# Antibody recognition of an archaeal DNA polymerase beta domain

A tryptophan projects from a helix of this archaeal DNA polymerase beta domain protein, offering a binder a broad aromatic face. The site continues across an acidic strand to a patch of aromatic and polar side chains. The binder is an antibody Fv.

Target sequence: MEIVLSTAREIDPESEVYIFGSVAEGRSLPSSDIDILIVTEKDAAEILPKLWERGVKTPFEIHVVKKNALEIYRRKTKLIKAEDYLATSKIPLAPS

Starting design: VH: QVQLQESGPGLVAPSQSLSITCTVSGFSLTFRIINWVRQPPGKGLEWLGMILVSESARYNSALKSRLSISKDNSKSQVFLKMNSLHTDDTARYYCAREFNDLLLYWGQGTTVTVSS VL: DIVLTQSPASLSASVGETVTITCRASGNLNALLAWYQQKQGKSPQLLVYYINRLEDGVPSRFSGSGSGTQYSLKINSLQPDDFGSYYCQHYDKTVTFGGGTKLEIK

Backbone model:
Amino acid sequence: MEIVLSTAREIDPESEVYIFGSVAEGRSLPSSDIDILIVTEKDAAEILPKLWERGVKTPFEIHVVKKNALEIYRRKTKLIKAEDYLATSKIPLAPS
Amino acid sequence: QVQLQESGPGLVAPSQSLSITCTVSGFSLTFRIINWVRQPPGKGLEWLGMILVSESARYNSALKSRLSISKDNSKSQVFLKMNSLHTDDTARYYCAREFNDLLLYWGQGTTVTVSS
Amino acid sequence: DIVLTQSPASLSASVGETVTITCRASGNLNALLAWYQQKQGKSPQLLVYYINRLEDGVPSRFSGSGSGTQYSLKINSLQPDDFGSYYCQHYDKTVTFGGGTKLEIK
Repeated sequence: MEIVLSTAREIDPESEVYIFGSVAEGRSLPSSDIDILIVTEKDAAEILPKLWERGVKTPFEIHVVKKNALEIYRRKTKLIKAEDYLATSKIPLAPS
Repeated sequence: QVQLQESGPGLVAPSQSLSITCTVSGFSLTFRIINWVRQPPGKGLEWLGMILVSESARYNSALKSRLSISKDNSKSQVFLKMNSLHTDDTARYYCAREFNDLLLYWGQGTTVTVSS
Repeated sequence: DIVLTQSPASLSASVGETVTITCRASGNLNALLAWYQQKQGKSPQLLVYYINRLEDGVPSRFSGSGSGTQYSLKINSLQPDDFGSYYCQHYDKTVTFGGGTKLEIK
């Protein structure tokens, strides 16, 4: 997840990354795909190969869309921002 | 288990319309892109088009004027319609699901023969 | 509009031989090239993606290579199960297939 967020922002600093589907709804199974939405004006061709190079493949299913498509997803599913998911899903270690 | 299954008319007369249904199971259709590909007997694969999450479609530019792709997410069905059939439209018709822009999951295909 | 030209169109080979199939593109593919295998009477199956990455379950005797406009699929030590047709594919906003290469048993 952190790799997806950092890679998207490296390619497009204005990009937004969301988690959706069964993981975002808290009903995922061990065999469930992990649905990730990357909102960017860049093409999927600039993003997906780079993610793959950095180890992002099955079970991660990456959806690359432009800003005008975000509302379609918002109307149909719960979206959790990647940074919010990372902040709530991690137990912070005390800095030494 | 991801499955796709095409169902079509088998035999259709020239100048009429073709309708094929792709029924999917093992995943939710809502956020998935489904492609249509055909293969005439003894020939190669020809991409026909795709239905997007937005429910708009993209088409092979050579066939666009005759094609219509739509879906019903609640029924887990994708529909291909082709008008003004010619005998050259005789082919096996496949639907396929994308995974990270790759056509990873294919149906078995259905054969459509366009003949008098 | 990208055009993919495969060669040869057909090829006869024996079990145990090594074969190479080529795919030439009319423009830069930006690494977005895949190979599909289709056995007689079956649906196509993804074999290779991003030029040289094997799909899960594909034997290591398959390998992809290439850059820019020239790409190849190599099959070492052919097995009976490898005979069939092979297609290169470029994927962008739309999909383009090569014309195919039919690999037959000699």

Every structure here is computed, and each verdict on binding is derived from those models rather than from measurement. The prefixes H: and L: mark the antibody's heavy and light chains, and residues without a prefix belong to the target. Numbering runs sequentially along each chain and follows no antibody scheme.

At the start, the light chain covers the tryptophan, Trp52, while the heavy chain meets the strand around Glu61 and the patch around Tyr73. Each trial is compared with the parent, the best design up to that point.

## Trial 1: H:R32T, H:V53I and L:Y50V

H:Arg32 in CDR-H1 forms salt bridges with Asp35 and Glu61, H:Val53 in CDR-H2 touches Tyr73, and L:Tyr50 in CDR-L2 lies against Pro49 and Trp52. With all three replaced, predicted affinity is far lower, and the model finds no reliable placement for the antibody. Losing a positive charge and an aromatic ring together may be too costly, though their shares cannot be separated.

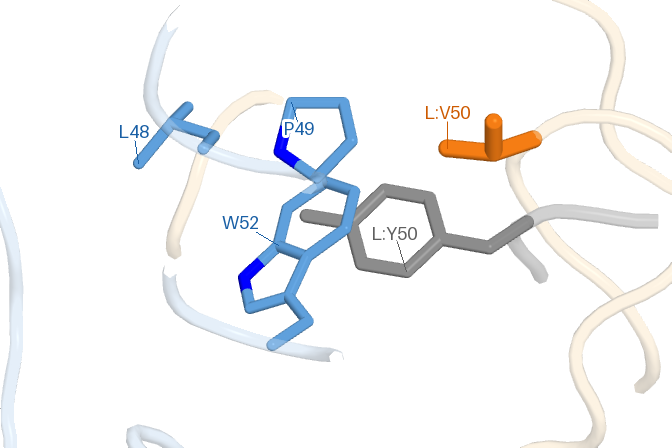
L:Y50V beside Leu48, Pro49 and Trp52, with the old side chain in gray, the new one in orange and target residues in blue. Each close-up shows one of several predicted models, with close polar atoms joined by dashes; a bond that most other predictions lack is treated as absent in the text.

## Trial 2: H:N100V

H:Asn100 in CDR-H3 hydrogen-bonds to the backbone of Phe60 and Ile62. Valine here is predicted to be very harmful, leaving the binding mode uncertain. An asparagine amide can both donate and accept hydrogen bonds along a strand edge. Valine's side chain can do neither, so it probably removes an anchor.

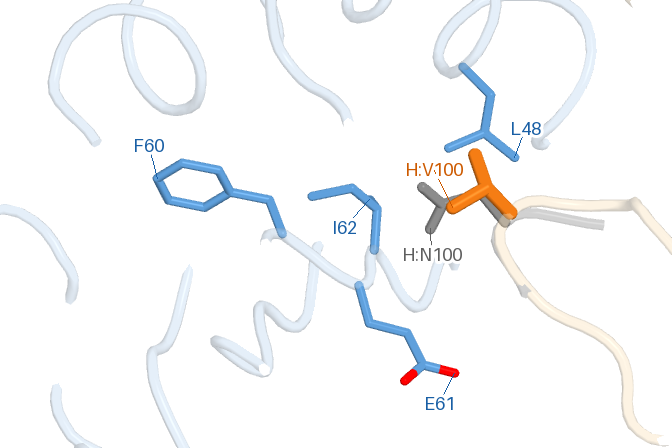
H:N100V laid onto the parent's pose, with Leu48, Phe60, Glu61 and Ile62.

## Trial 3: H:D101Q

The next CDR-H3 residue, H:Asp101, rests against Leu48. Changing it to glutamine is expected to help, and this design becomes the parent. H:Gln101 keeps the Leu48 contact, and L:Tyr91 now reaches Trp52. A neutral amide is probably easier than a carboxylate to shield from water beside a leucine.

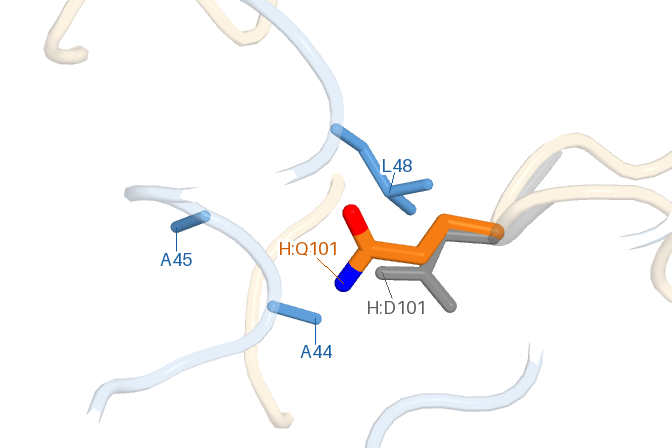
H:D101Q with Ala44, Ala45 and Leu48.

## Trial 4: L:T94I

L:Thr94 in CDR-L3 has no lasting contact with the target. Isoleucine is predicted to be harmless but no improvement, so the parent stays. It also fails to engage the target, which presumably leaves its added hydrophobic surface unused.

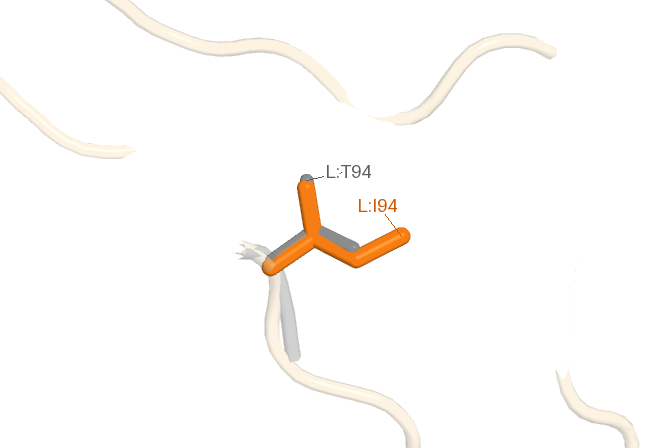
L:T94I, with no target residue near enough to draw.

## Trial 5: H:F31N and H:F99K

H:Phe31 in CDR-H1 nestles among Phe20, Tyr73, Lys76 and Thr77, and makes a backbone hydrogen bond with His63. H:Phe99 in CDR-H3 lies along Thr58, Phe60 and Glu61. The double mutant is predicted to bind worse and is set aside.

H:Asn31 retains only Phe20 and Thr77. H:Lys99 stays against Glu61 and pairs with Asp33, while H:Ser54 meets Ile72. The new salt bridge apparently does not repay the packing lost with the two rings.

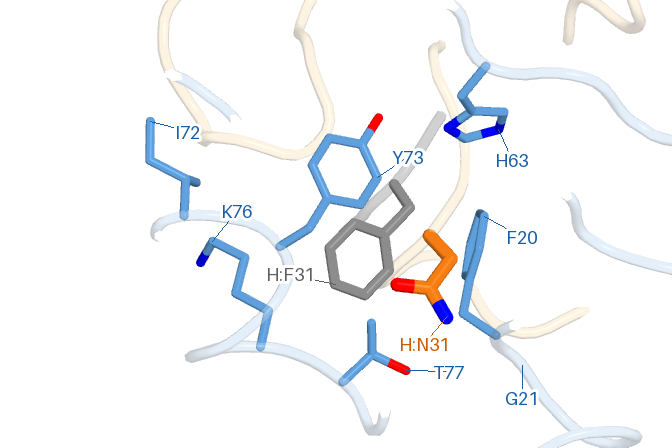
H:F31N among Phe20, His63, Tyr73, Lys76 and Thr77.

## Trial 6: H:F31S and L:K93Y

H:Phe31 fills the same patch, and L:Lys93 in CDR-L3 forms a salt bridge with Asp43. Replacing them with serine and tyrosine is expected to hurt badly, and no trustworthy complex emerges. Serine is likely too small and polar to cover the patch, although the light-chain mutation may contribute.

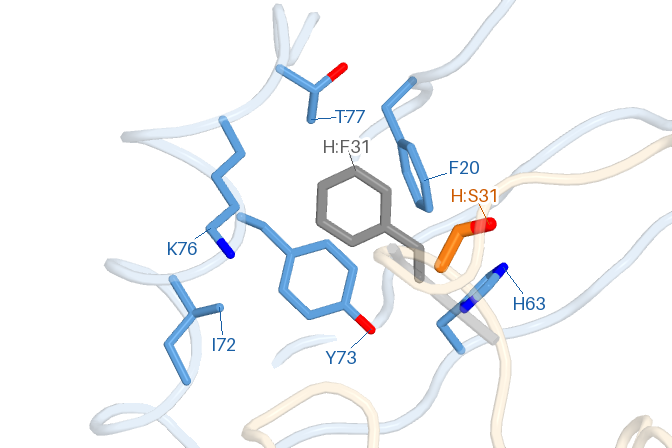
H:F31S laid onto the parent's pose, near Phe20, Tyr73, Lys76 and Thr77.

## Trial 7: H:S54D and L:N52S

H:Ser54 in CDR-H2 only grazes Ile72, and L:Asn52 in CDR-L2 makes no consistent contact. Predicted affinity is higher, and both mutations are carried forward. The new residues remain just as peripheral, but L:Arg53 settles against Trp52. The benefit may be indirect, since the mutated residues' own contacts do not explain it.

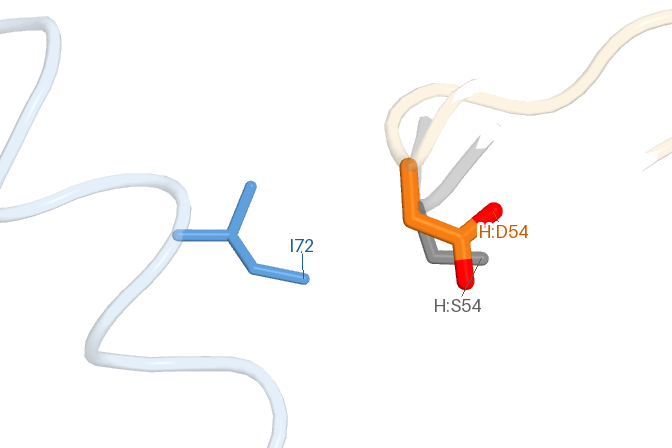
H:S54D next to Ile72.

## Trial 8: H:F31E, H:R97H and L:D56N

H:Phe31 occupies the Tyr73 patch, H:Arg97 in CDR-H3 pairs with Asp33 and Glu61, and L:Asp56 in CDR-L2 pairs with Lys57. This combination is predicted to bind far worse, with no dependable pose. It puts a charge into a largely nonpolar contact and swaps two salt-bridging residues for mostly neutral ones. Any of these could matter.

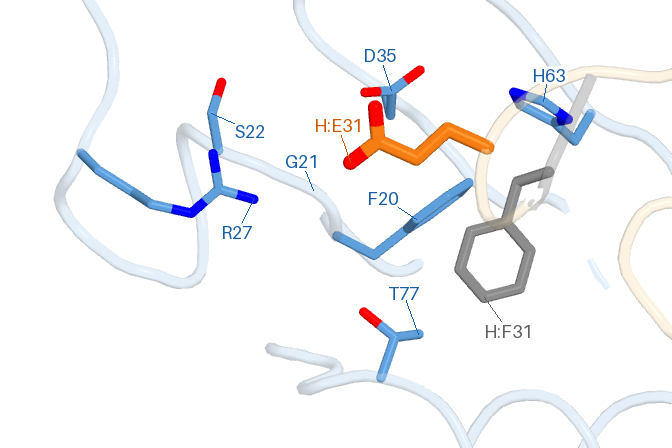
H:F31E with Phe20, Arg27, Asp35, His63 and Thr77.

## Trial 9: L:Y50W

L:Tyr50 contacts Pro49, Trp52 and Glu53, and hydrogen-bonds to Glu53. Tryptophan is predicted to be harmful, so tyrosine stays. The larger ring touches the same residues, but the hydrogen bond disappears and L:Arg53 loses Trp52. Extra bulk may disturb the neighboring side chain without reaching any new surface.

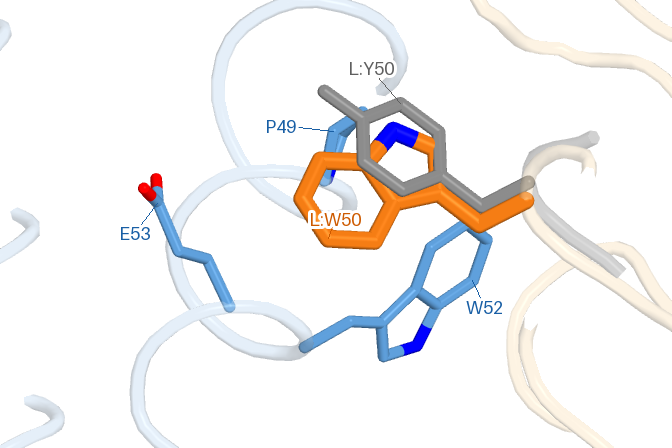
L:Y50W against Pro49, Trp52 and Glu53.

## Trial 10: H:F31K and H:R97H

H:Phe31 sits between Phe20 and the Tyr73 helix, while H:Arg97 bridges Asp33 and Glu61. Predicted affinity is much lower for this pair of mutations, and the model cannot dock the antibody with confidence. Lysine may be poorly accommodated near Lys76, and histidine lacks arginine's reach and dependable charge. Because H:R97H also appears in trial 8, neither trial isolates the effect of a charge at position H:31.

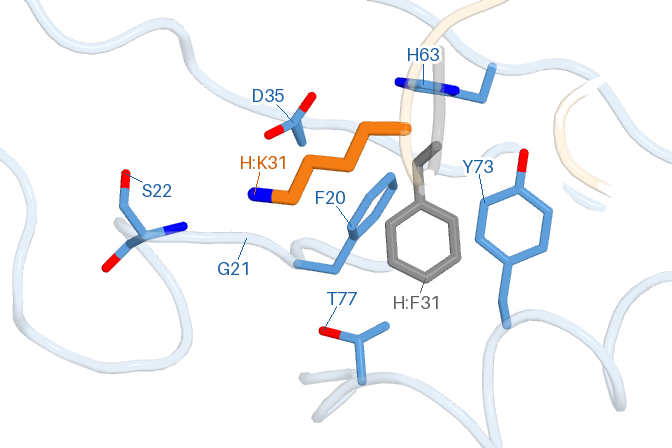
H:F31K laid onto the parent's pose, near Phe20, Asp35, His63, Tyr73 and Thr77.

## Trial 11: L:R53K and L:Y91K

L:Arg53 in CDR-L2 leans on Trp52, whereas L:Tyr91 in CDR-L3 has no persistent contact in this parent. The two lysines together are expected to help, and both are kept.

L:Lys53 stays on Trp52, and L:Lys91 remains unengaged. Elsewhere, H:Asp54 gains Ile72, H:Gln101 gains Ala44 and L:Asn30 gains Ala45. H:Phe99 leaves Phe60, the L:Tyr50 hydrogen bond to Glu53 lapses, and L:Asp56 parts from Lys57. Such scattered changes suggest that the whole antibody reseats a little.

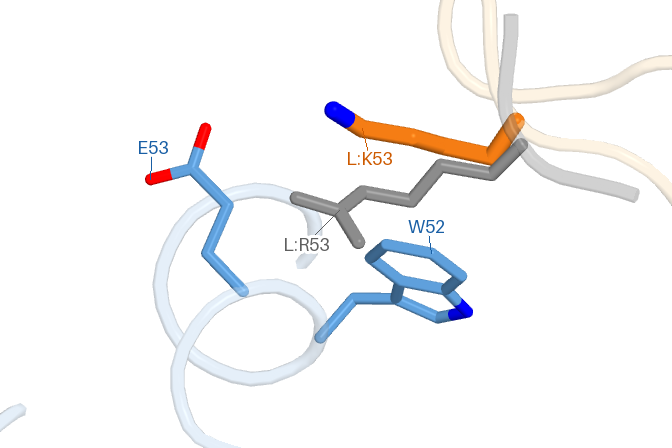
L:R53K beside Trp52 and Glu53.

## Trial 12: L:L33F and L:K53R

L:Leu33 in CDR-L1 makes no regular contact, and L:Lys53 lies on Trp52. Predicted affinity is about the same, and the parent is retained. L:Phe33 does not engage the target, while the restored arginine still meets Trp52. Either long, positive side chain seems able to lie across the indole ring.

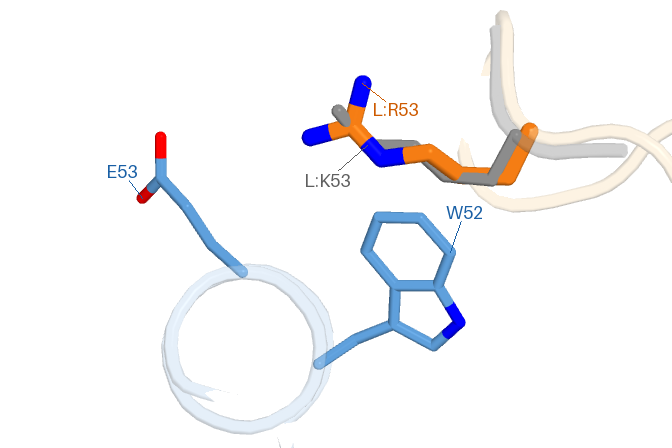
L:K53R with Trp52 and Glu53.

## Trial 13: H:F31L, H:E98L and L:K93D

H:Phe31 contacts Phe20, Tyr73, Lys76 and Thr77. H:Glu98 in CDR-H3 brushes Glu61, and L:Lys93 by now has no stable partner. The triple mutant is predicted to bind better and becomes the parent.

H:Leu31 preserves the phenylalanine's packing partners, suggesting that hydrophobic bulk suffices without an aromatic ring. H:Leu98 still only skims Glu61, but removing a negative charge there may ease repulsion. L:Asp93 stays clear of the target. H:Thr30 gains Lys76, while H:Val53 loosens from Tyr73 and H:Phe99 from Thr58. No single mutation can be credited.

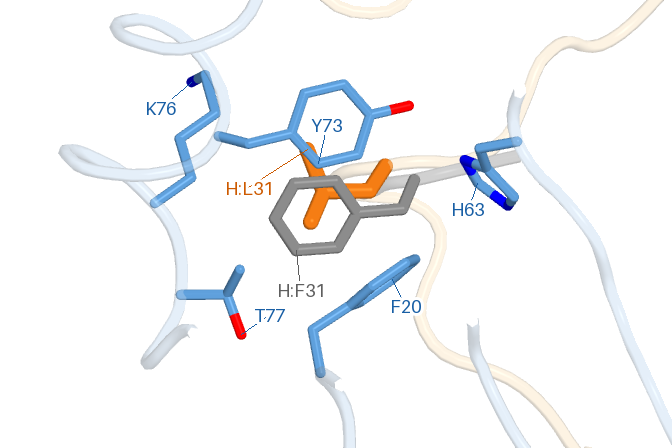
H:F31L among Phe20, His63, Tyr73, Lys76 and Thr77.

## Trial 14: H:R32Q, L:N30M and L:K53N

H:Arg32 pairs with Asp35 and Glu61, and L:Asn30 in CDR-L1 touches Ala45. L:Lys53 rests on Trp52 and here also pairs with Glu53. These mutations are expected to hurt and are not adopted.

H:Gln32 keeps only a hydrogen bond to Glu61, and L:Asn53 loses hold of the target. L:Met30 reaches Ala45 and Glu46, H:Val53 regains Tyr73, and L:Ala31 meets Pro49. The lost salt bridges probably outweigh this added packing.

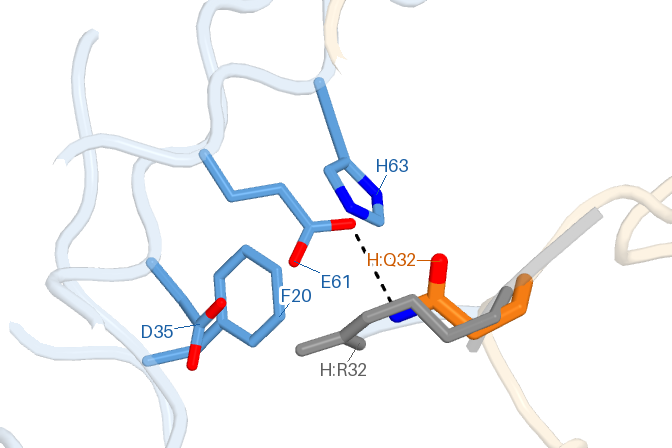
H:R32Q with Phe20, Asp35, Glu61 and His63.

## Trial 15: H:V53Y and H:F99K

H:Val53 makes only glancing contact with Ile72, Tyr73 and Lys76, and H:Phe99 lies against Glu61. The predicted effect is neutral, so the parent stands.

H:Tyr53 spreads over Ala69, Ile72 and Tyr73. H:Lys99 keeps Glu61 and again pairs with Asp33, and H:Glu55 pairs with Lys76. However, H:Leu31 loses Phe20, so gains and losses may cancel. The tolerance of H:F99K here hints that H:F31N was the costlier mutation in trial 5, though the parents differ.

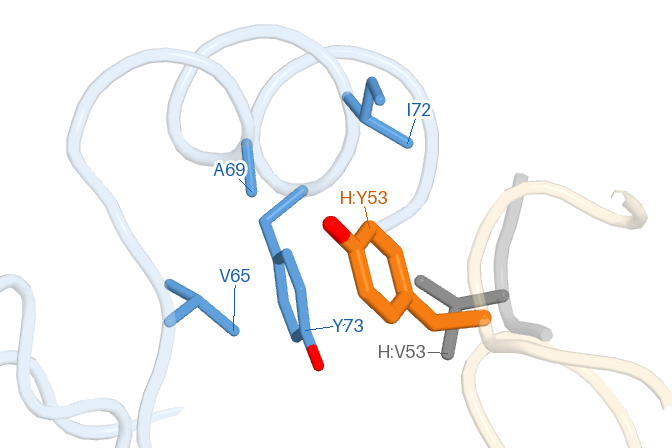
H:V53Y alongside Val65, Ala69, Ile72 and Tyr73.

## Trial 16: H:R97D

H:Arg97 forms a salt bridge with Glu61. With aspartate in its place, the design is predicted to bind far worse. H:Asp97 makes no lasting contact, H:Arg32 switches from Asp35 to Asp33, and H:Val53 returns to Tyr73. This single mutation indicates that the acidic surface needs a positive partner here, consistent with both histidine variants, and it probably repels the new carboxylate.

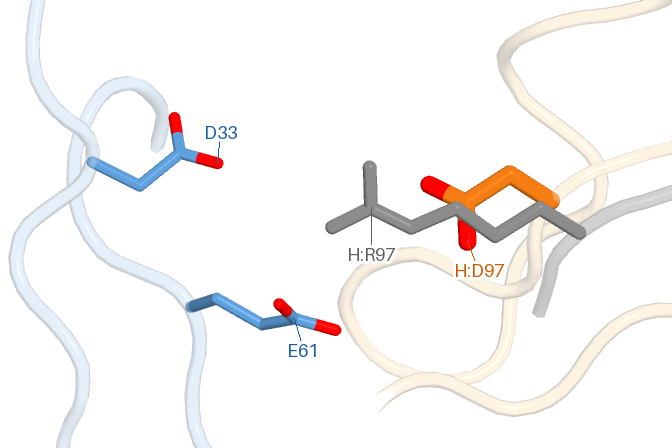
H:R97D near Asp33 and Glu61.

## Trial 17: L:L32M and L:Y50S

L:Leu32 in CDR-L1 touches Ala45, and L:Tyr50 covers Leu48, Pro49 and Trp52. The pair is predicted to be harmless, without displacing the parent.

L:Ser50 retains only Trp52, but L:Met32 extends from Ala45 to Pro49 and Trp52. H:Leu102 also meets Trp52, and H:Phe99 recovers Thr58 and Phe60. L:Asn30 loses Ala45, and the framework residue L:Tyr49 loses its hydrogen bond to Trp52. Flexible methionine plausibly covers some of the surface that the tyrosine vacates.

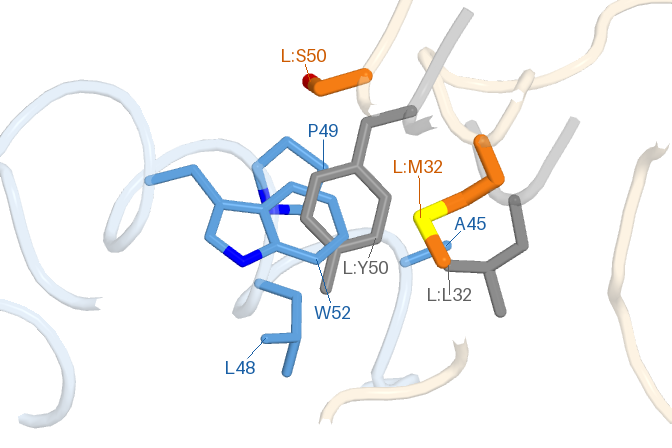
L:Y50S and L:L32M with Ala45, Leu48, Pro49 and Trp52.

## Trial 18: L:L32I and L:Y50P

The same residues, L:Leu32 on Ala45 and L:Tyr50 over Leu48, Pro49 and Trp52, now become isoleucine and proline. This exchange is predicted to be strongly harmful.

L:Ile32 touches Ala45 and Pro49, and L:Pro50 touches Pro49 and Glu53, so neither covers Trp52. The L:Tyr49 hydrogen bond goes, as do the contacts of H:Gln101 with Ala44 and L:Asn30 with Ala45. H:Val53 and H:Phe99 recover some packing. Leaving the tryptophan less covered is a likely cost, and proline may also distort CDR-L2.

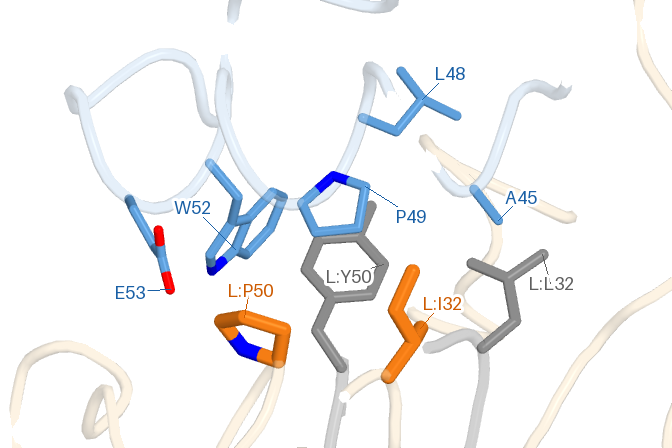
L:Y50P and L:L32I with Ala45, Leu48, Pro49, Trp52 and Glu53.

## The resulting design

The best design comes from trial 13. It carries H:F31L, H:S54D, H:E98L, H:D101Q, L:N52S, L:R53K, L:Y91K and L:K93D. Its interface is modelled with confidence, and it is predicted to bind far better than the starting design.

Final design: VH: QVQLQESGPGLVAPSQSLSITCTVSGFSLTLRIINWVRQPPGKGLEWLGMILVDESARYNSALKSRLSISKDNSKSQVFLKMNSLHTDDTARYYCARLFNQLLLYWGQGTTVTVSS VL: DIVLTQSPASLSASVGETVTITCRASGNLNALLAWYQQKQGKSPQLLVYYISKLEDGVPSRFSGSGSGTQYSLKINSLQPDDFGSYYCQHKDDTVTFGGGTKLEIK

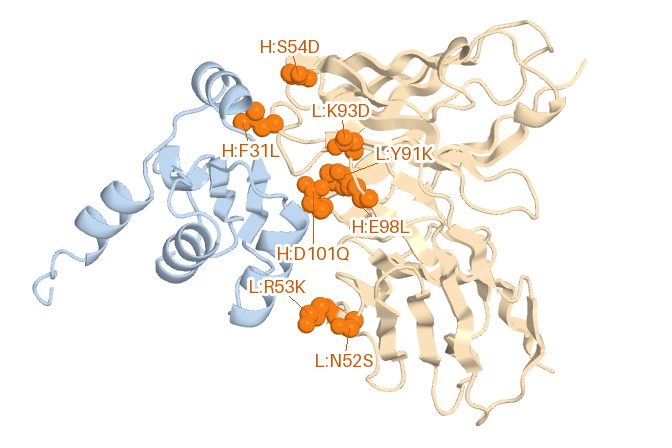
The whole final complex, with the target in pale blue, the binder in pale orange and side chains that differ from the start as orange spheres.

## What this target wants from a binder

Along the strand, the predictions favor positive charge and backbone recognition. H:Arg32 and H:Arg97 answer Asp35 and Glu61, while H:Asn100 hydrogen-bonds to the backbone of Phe60 and Ile62. Single mutations give the clearest evidence for H:Arg97 and H:Asn100.

In the patch formed by Phe20, Tyr73, Lys76 and Thr77, they favor a substantial hydrophobic side chain at H:31, either leucine or phenylalanine. Beside Leu48, neutral glutamine at H:101 is preferred to aspartate.

Around Trp52, they favor close cover from L:Tyr49, L:Tyr50 and a lysine or arginine at L:53. Serine at L:50 is tolerated in the company of methionine at L:32.

The predictions argue against removing the heavy-chain arginines, an acid at H:97, valine at H:100, tryptophan at L:50, and proline there alongside isoleucine at L:32. Polar or charged residues at H:31 also look unfavorable, although each was tried only together with other mutations.